A phenylalanine flanked by small alanines is the most distinctive residue of this site on the ABM domain-containing protein from Actinomycetes. It belongs to a helix that also carries glutamates, with a loop on one side and a hydrophobic strand on the other. The binder is an 84-residue minibinder. All structures and changes in binding described here come from computation, and none has been measured.

Target sequence: MSVIELTTFTVKPEKTAALLAARPGMLRAFREDRRGFLDACLVRVADDTWLDFVEWTDDAAWDESKAKAANRPEIAEFFAAIDELVSVRRGVRYDDAADGARVVRTISPGPEPSQAG

Starting binder sequence: NELPAALPANPSDAEIREAIRQYRIARRRYEELMRQGGGPWDPEGFPKVNKYIREYLEALRRVRAARRATGNPALLAEIERALQ

In silico complex, binder last:
């Protein structure tokens, strides 16, 4: 089963746009540079409070990532938007959807007309 | 209160050498802090780590602007080595 790095942090209002703008680059850098990185989900739970769920194949992958820290500028830009790191917790994912594949998120702002087959 | 100073649009060679020097210092200090276990996800340690991250990013931004601005091949080569 995979390991979840669950981080709670705050972001000052003037840094929210910077946080969100930096996220795609941070994720690309993780995919390229972090062995064992599986997925991540960023969640806003209050005006200034966010949760980041980052999934790793195992504890060793997470430890390697921690040792690399913000070694890429794109990762550093994401971290720099954070005001206060509230907590970091370790979890184990029990609802593993590996056999159902990691769902490719297809998000449309509205329904597209579909042709009738 | 004041915006941080940015590298001028047409920086002198001296200003570029200073940007390179500051980048090497900021990067080394950040890397050393991480090597000594100052992990960014410790709530007590995060403010210090984040300060080093922000200094590193600012120094990096200045060196990248210097790379775009310089016509001096020796400085360009030095910048590329520093960014390795």
């Amino acid at each position: 089963m995979s390991v979840i790095e669950l981080t709670t942090f705050t972001v000052k209002p003037e840094k929210t746009a910077a946080l969100l703008a930096a996220r795609p680059g941070m994720l690309r850098a993780f995919r390229e540079d972090r062995r064992g990185f599986l997925d991540a989900c960023l969640v806003r739970v209050a005006d200034d409070t966010w949760l980041d769920f980052v999934e790793w194949t195992d504890d060793a992958a997470w430890d390697e990532s921690k040792a690399k820290a913000a070694n890429r500028p794109e990762i550093a830009e994401f971290f720099a938007a954070i005001d206060e790191l509230v907590s970091v917790r370790r979890g184990v994912r029990y609802d593993d959807a590996a056999d159902g594949a990691r769902v490719v998120r297809t998000i449309s702002p509205g329904p597209e007309p579909s042709q009738a087959g | 209160n004041e915006l941080p100073a940015a590298l001028p649009a047409n920086p002198s060679d001296a200003e570029i050498r200073e940007a390179i020097r500051q980048y090497r210092i900021a990067r080394r200090r950040y890397e050393e802090l991480m090597r000594q276990g100052g992990g960014p996800w410790d709530p007590e340690g995060f403010p210090k780590v984040n300060k080093y991250i922000r200094e590193y990013l600012e120094a990096l931004r200045r060196v990248r602007a210097a790379r775009r601005a310089t016509g001096n091949p020796a400085l360009l080569a030095e910048i590329e080595r520093a960014l390795q």

In the starting model, Tyr30 and Met34 of the binder's first helix rest on target Ala70 and Ala69, respectively. Trp41, in the loop that follows, reaches target Phe79 and the nearby strands, while the second helix runs along the target from Leu85 to Pro73. All mutations are in the binder, and each candidate is compared with the parent sequence, the best design up to that point.

The binder bearing Y30D + W41V + R54Y is predicted to engage the target far less tightly than the parent sequence does. No reliable pose emerges. In the parent, Tyr30 hydrogen-bonds to the backbone of target Ala70, Trp41 covers the hydrophobic patch around target Phe79, and Arg54 hydrogen-bonds to the target backbone at Ala80 and Ile82. Losing any of these could contribute.

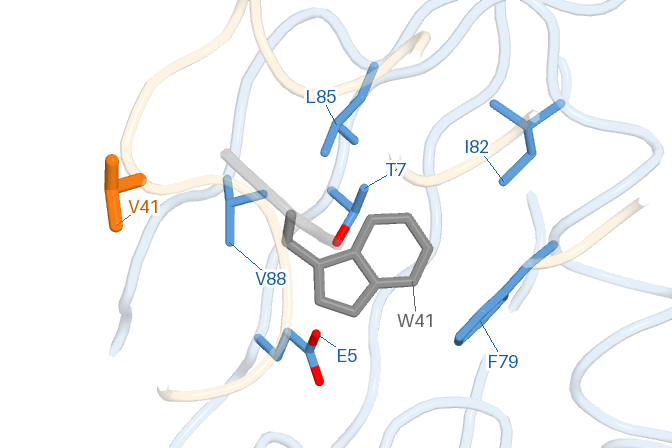
W41V overlaid on the parent pose near target Glu5, Phe79 and Leu85, with the old side chain gray, the new one orange and target residues blue. Only one of the repeated predictions is pictured each time, with dashes for its possible hydrogen bonds; a bond that most other predictions lack is treated as absent in the text.

As a result of Y30R + W41L + I53L, predicted affinity decreases, and the binder's placement is uncertain. Leucine keeps positions 41 and 53 hydrophobic, but it lacks the ring and the hydrogen-bond donor that Trp41 offers target Glu5, and it branches differently from Ile53, which lies against target Ala70, Ala76 and Phe79. Arginine also replaces the ring on target Ala70, so the cause remains unresolved.

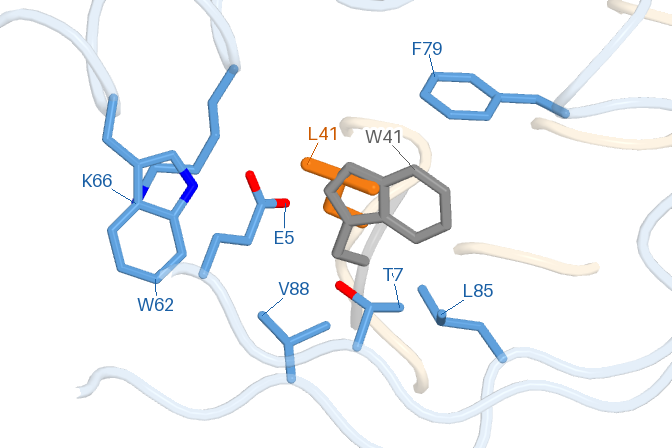
W41L beside target Glu5, Thr7, Phe79 and Leu85.

For the L57E variant, computed binding is much weaker than that of the parent sequence, with no dependable pose. Leu57, in the second helix, lies against target Ala76 and Glu77. A carboxylate here would probably be partly buried next to another negative charge, a poor substitute for nonpolar packing.

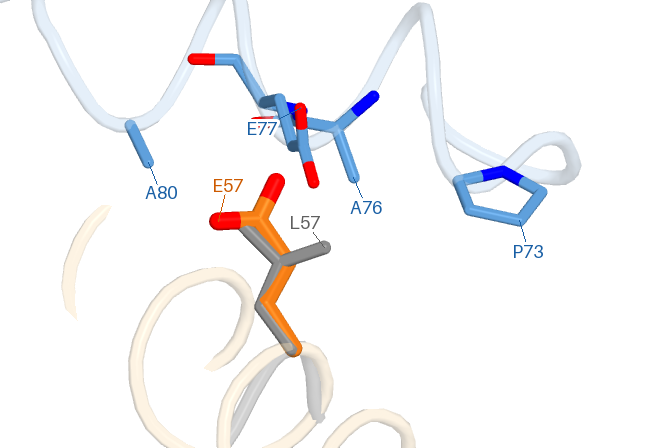
L57E overlaid on the parent pose near target Ala76 and Glu77.

The prediction is that D42E + R54A weakens binding. The complex is too uncertain to yield contacts. Loop residue Asp42 only grazes target Leu85, whereas Arg54 hydrogen-bonds to the backbone of target Ala80 and Ile82. Alanine cannot do this, making R54A the likelier cause, though it is not isolated.

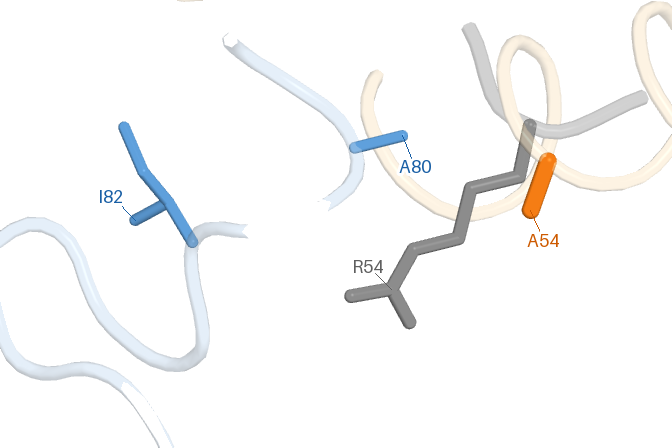
R54A beside target Ala80 and Ile82.

Given M34I, the candidate is expected to surpass the parent sequence in binding the target. Isoleucine sits on target Ala69 just as methionine does, and binder Pro40 now touches target Ala69 and Phe79. The shorter, branched side chain may let the binder's loop settle closer in this background. M34I is carried forward.

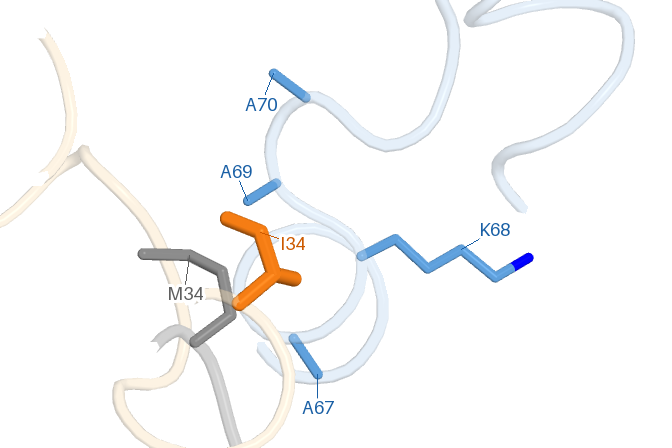
M34I beside target Ala69 and Ala70.

With Y30R + W41R + F46I + I53K, the binder is modelled to hold the target far less tightly than the parent sequence does. It finds no credible pose. Three positive charges replace residues that cover target Ala70, Phe79 and their neighbors, and position 46 loses the ring lying on target Ile82 and Leu85. Burying charge on this largely nonpolar surface is plausibly costly.

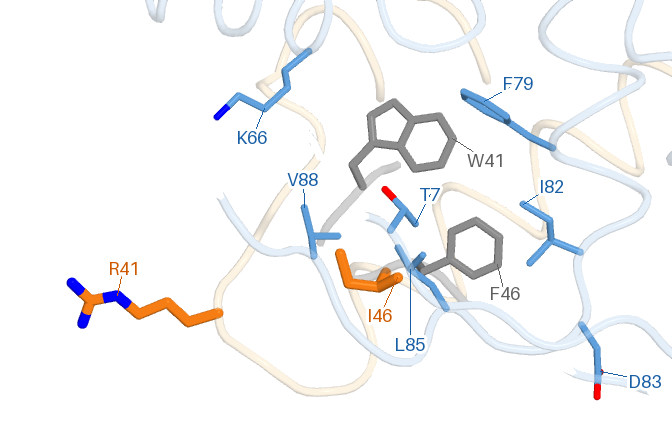
W41R + F46I overlaid on the parent pose near target Phe79, Ile82 and Leu85.

Computed affinity falls with G38R + P40Y + L60V + R61K. Position 38 makes no lasting contact before or after, and Tyr40 keeps the proline's contacts with target Ala69 and Phe79. In the second helix, Val60 no longer reaches target Pro73, Lys61 drops the salt bridge to target Glu77, and Arg54 stops packing against target Ala80. These losses appear to outweigh the contacts binder Trp41 regains with target Glu5 and Val88.

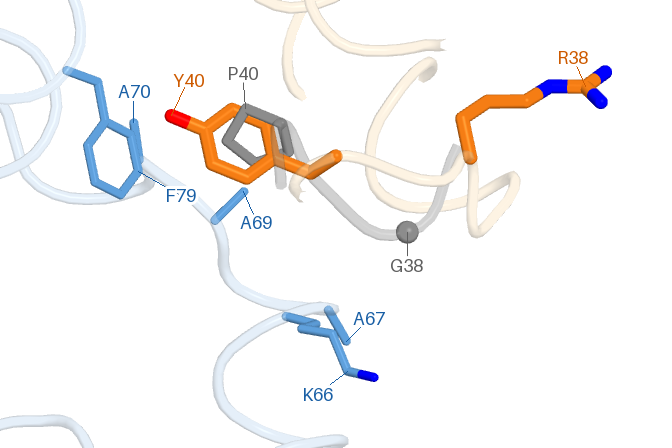
P40Y + G38R near target Lys66, Ala69 and Phe79.

The I16V + W41Y + L57V + L60Y variant has stronger predicted binding than the parent sequence. Tyr41 keeps target Phe79 but trades Thr7 and Leu85 for Lys66 and Ala69. Val57 adds target Ala80, and Tyr60 extends from target Pro73 to Glu77. Binder Tyr56 also packs against target Ala76, and binder Arg64 forms a salt bridge with target Glu77, while position 16 stays off the interface. Broader coverage of the target helix may explain the gain, which cannot be assigned to one mutation. All four are retained.

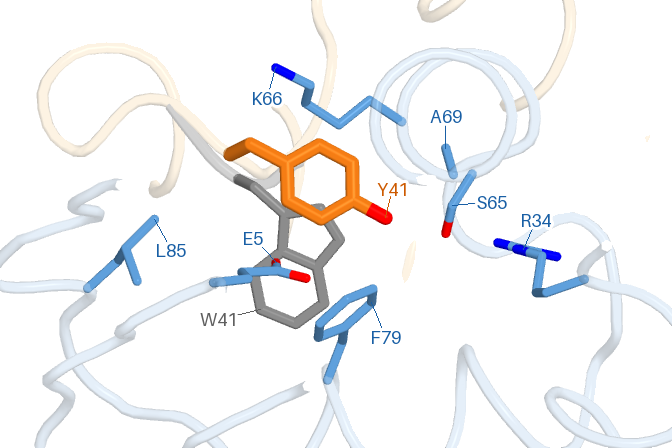
W41Y among target Lys66, Ala69, Phe79 and Leu85.

Modelling suggests that R54Y weakens binding. Tyrosine still touches target Ala80 but loses the hydrogen bonds to the backbone of target Ala80 and Ile82, and binder Asn50 loses its own bond to target Ile82. A new bond from binder Tyr41 to the backbone of target Lys66 does not compensate. Arginine's flexible reach and multiple donors probably suit the carbonyls exposed where the target helix ends.

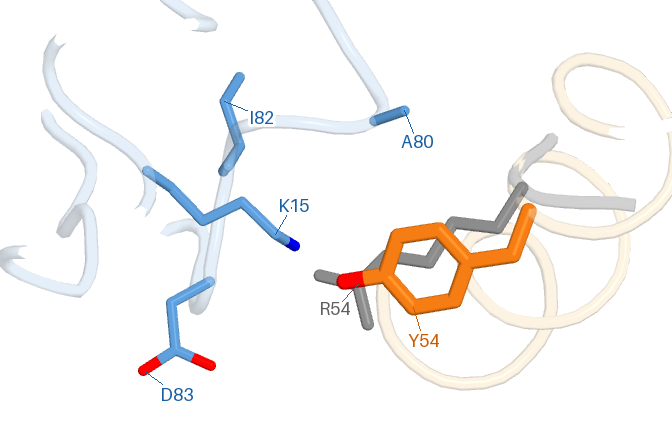
R54Y beside target Ala80, Ile82 and Asp83.

Given F46M + R54K, the candidate is expected to fall far short of the parent sequence, and its pose is unreliable. Both substitutions look conservative. However, methionine lacks the flat face that Phe46 presents to target Ile82 and Leu85, and lysine's single amine may not span the backbone groups that Arg54 bridges. Their separate effects are unknown.

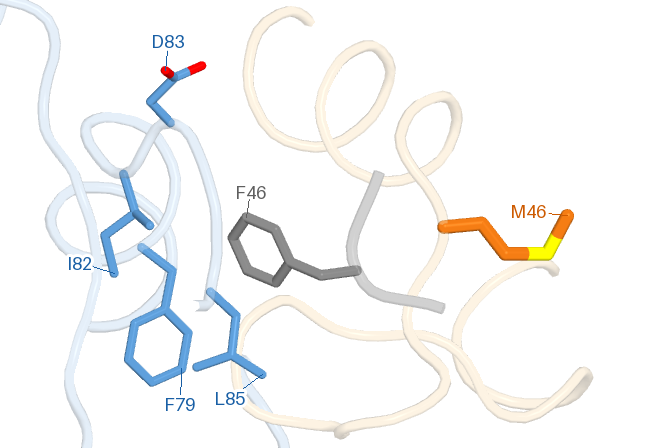
F46M near target Phe79, Ile82 and Leu85.

The binder bearing I34M + G45L is predicted to engage the target more tightly than the parent sequence does. The restored Met34 still rests on target Ala69, and Leu45 has no persistent target contact. Binder Asn50 gains a hydrogen bond to the backbone of target Phe79, and binder Ile53 gains packing against target Ala70. Replacing a flexible glycine may steady the second helix, although that mutation is not tested alone. Both are carried forward.

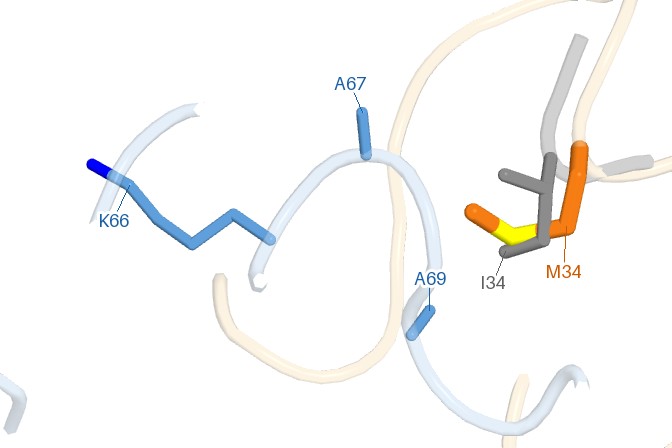
I34M beside target Lys66, Ala67 and Ala69.

As a result of Y60R, predicted affinity decreases. Arginine keeps the contact with target Pro73 but loses that with Glu77, despite its complementary charge. Binder Arg64 also loses its salt bridge to target Glu77, and binder Ile53 and Tyr56 let go of target Ala70 and Pro73, respectively. The ring's shape seems more useful here than a positive charge.

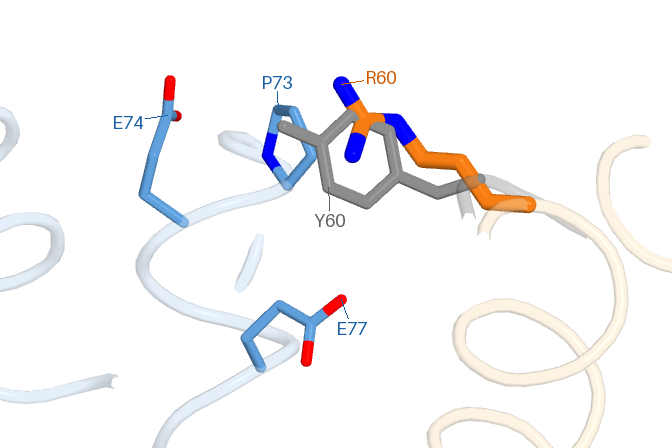
Y60R near target Pro73, Glu74 and Glu77.

For R27Y + Y41K + F46D + R64A, computed binding is far weaker than that of the parent sequence. No trustworthy pose remains. Charged groups replace the two rings that cover target Phe79, Ile82 and Leu85. The candidate also gives up Arg27, which hydrogen-bonds to the backbone of target Asn71, and Arg64, which pairs with target Glu77, so both nonpolar and polar contacts are probably compromised.

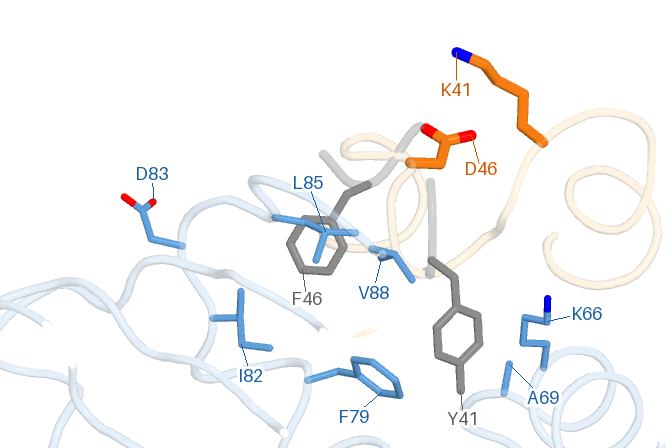
Y41K + F46D overlaid on the parent pose near target Lys66, Phe79 and Leu85.

The prediction is that M34I + I53T + V57A strengthens binding. Ile34 stays on target Ala69, Thr53 keeps target Ala76, Phe79 and Ala80, and Ala57 keeps target Ala76 and Glu77. Target Ala70, released by position 53, now gains packing and a backbone hydrogen bond from binder Tyr56, and binder Tyr30 reaches target Ala69. Smaller side chains may let the helices sit closer, offsetting lost contacts that include the salt bridge from binder Arg61 to target Glu77. All three mutations are retained.

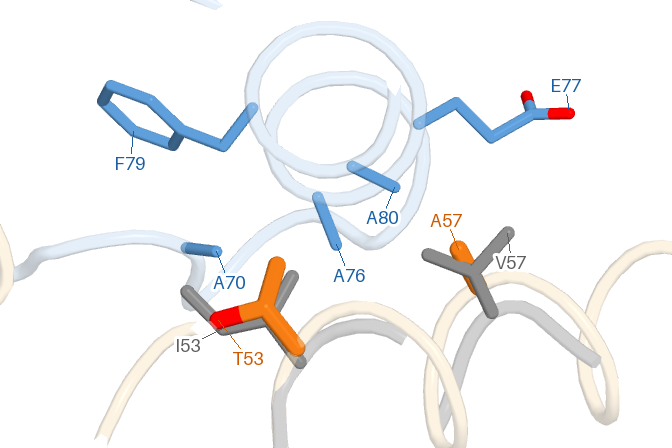
I53T + V57A facing target Ala70, Ala76, Phe79 and Ala80.

Given Y60L, the candidate is expected to bind far less well than the parent sequence. In this parent, Tyr60 lies against target Pro73, Glu74 and Glu77 and hydrogen-bonds to Glu74. Leucine loses Glu74 entirely, and binder Tyr56 loses target Ala70 and Pro73, while binder Phe46 picks up target Glu84. Tyr60 thus appears both to grip the target and to help position Tyr56.

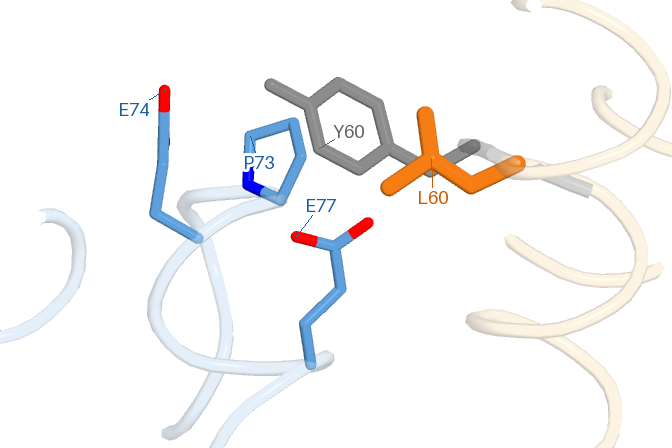
Y60L beside target Pro73, Glu74 and Glu77.

With Y23K + R27K + Y41L + P43F, the binder is modelled to engage the target much less tightly than the parent sequence does. Its placement is uncertain. Tyr23 only brushes target Pro73, but the other mutations alter the donor to target Asn71, the ring on target Lys66 and Phe79, and the proline on target Leu85 and Val86. No single cause can be identified.

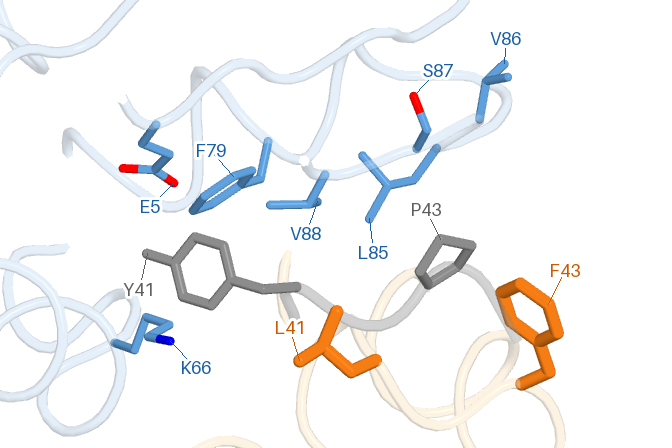
Y41L + P43F overlaid on the parent pose near target Phe79, Leu85 and Val86.

Predicted affinity drops sharply with R27Q + I34M + P43L. Gln27 loses the hydrogen bond to the backbone of target Asn71, and binder Tyr56 loses its hold on target Ala70. Met34 keeps target Ala69, and Leu43 adds target Ser87 to the proline's contacts. The shorter side chain at 27 or a less rigid binder loop could be responsible.

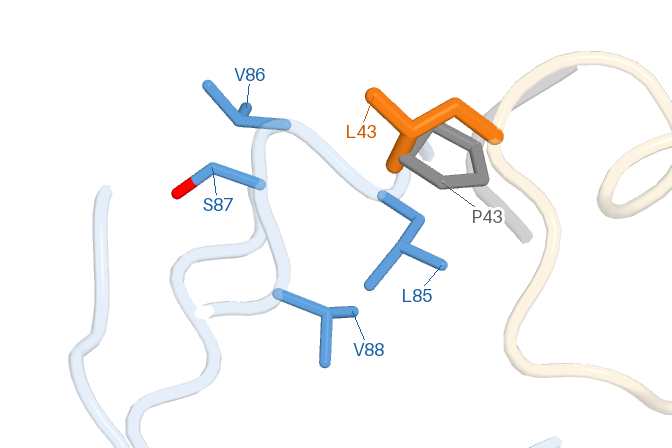
P43L along target Leu85, Val86 and Ser87.

The S12T + Y41W + Y60L variant has much weaker computed binding than the parent sequence. Position 12 is off the interface. Trp41 leaves target Lys66 and spreads from Phe79 over Thr7, Ile82, Leu85 and Val88. Leu60 again loses target Glu74, which binder Arg64 takes up in a salt bridge. Since Y60L alone gives a large predicted loss, this shows only that the broader tryptophan packing does not rescue it.

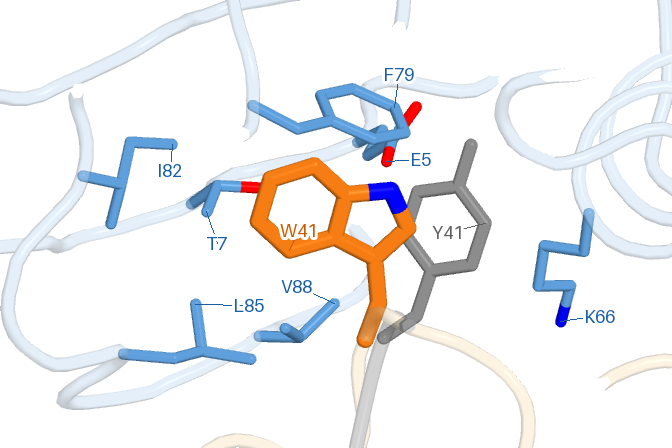
Y41W among target Thr7, Phe79, Ile82 and Leu85.

Modelling indicates that Y60V greatly weakens binding. Valine touches only target Pro73, binder Tyr56 loses target Ala70, and binder Ala57 loses target Ala76. A salt bridge from binder Arg64 to target Glu74 does not make up the difference. Like leucine, valine lacks both the reach and the hydroxyl that tyrosine probably needs here.

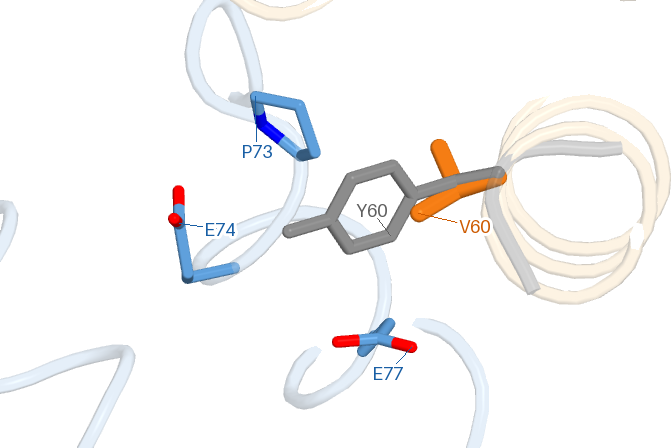
Y60V near target Pro73, Glu74 and Glu77.

The best design overall is the candidate produced by M34I + I53T + V57A. It differs from the start by I16V + M34I + W41Y + G45L + I53T + L57A + L60Y, has a confidently modelled interface, and is predicted to bind far more strongly.

Final binder sequence: NELPAALPANPSDAEVREAIRQYRIARRRYEELIRQGGGPYDPELFPKVNKYTREYAEAYRRVRAARRATGNPALLAEIERALQ

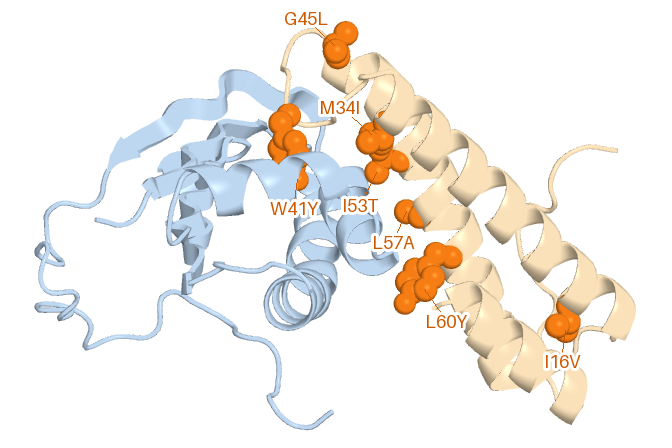
The final complex, with the target pale blue, the binder pale orange and side chains that differ from the start as orange spheres.

The predictions favor a binder that covers the target's nonpolar surface and hydrogen-bonds to its exposed backbone. Single mutations give the clearest support to Tyr60, over target Pro73, Glu74 and Glu77, and to Arg54, at the backbone of target Ala80 and Ile82. Binder Asn50, Tyr30, Tyr56 and Arg27 add further backbone bonds, and Arg64 pairs with target Glu77. Combined mutations suggest keeping aromatic rings at binder positions 41 and 46, over target Phe79, Ile82 and Leu85, and compact, uncharged residues at 53 and 57, facing target Ala76. Position 34 accepts isoleucine or methionine against target Ala69, depending on background. The models disfavor an acid at 57, tyrosine at 54, and leucine, valine or arginine in place of Tyr60. With less certainty, they also disfavor charges at 30, 41, 46 and 53 and the replacement of Arg27 or Pro43.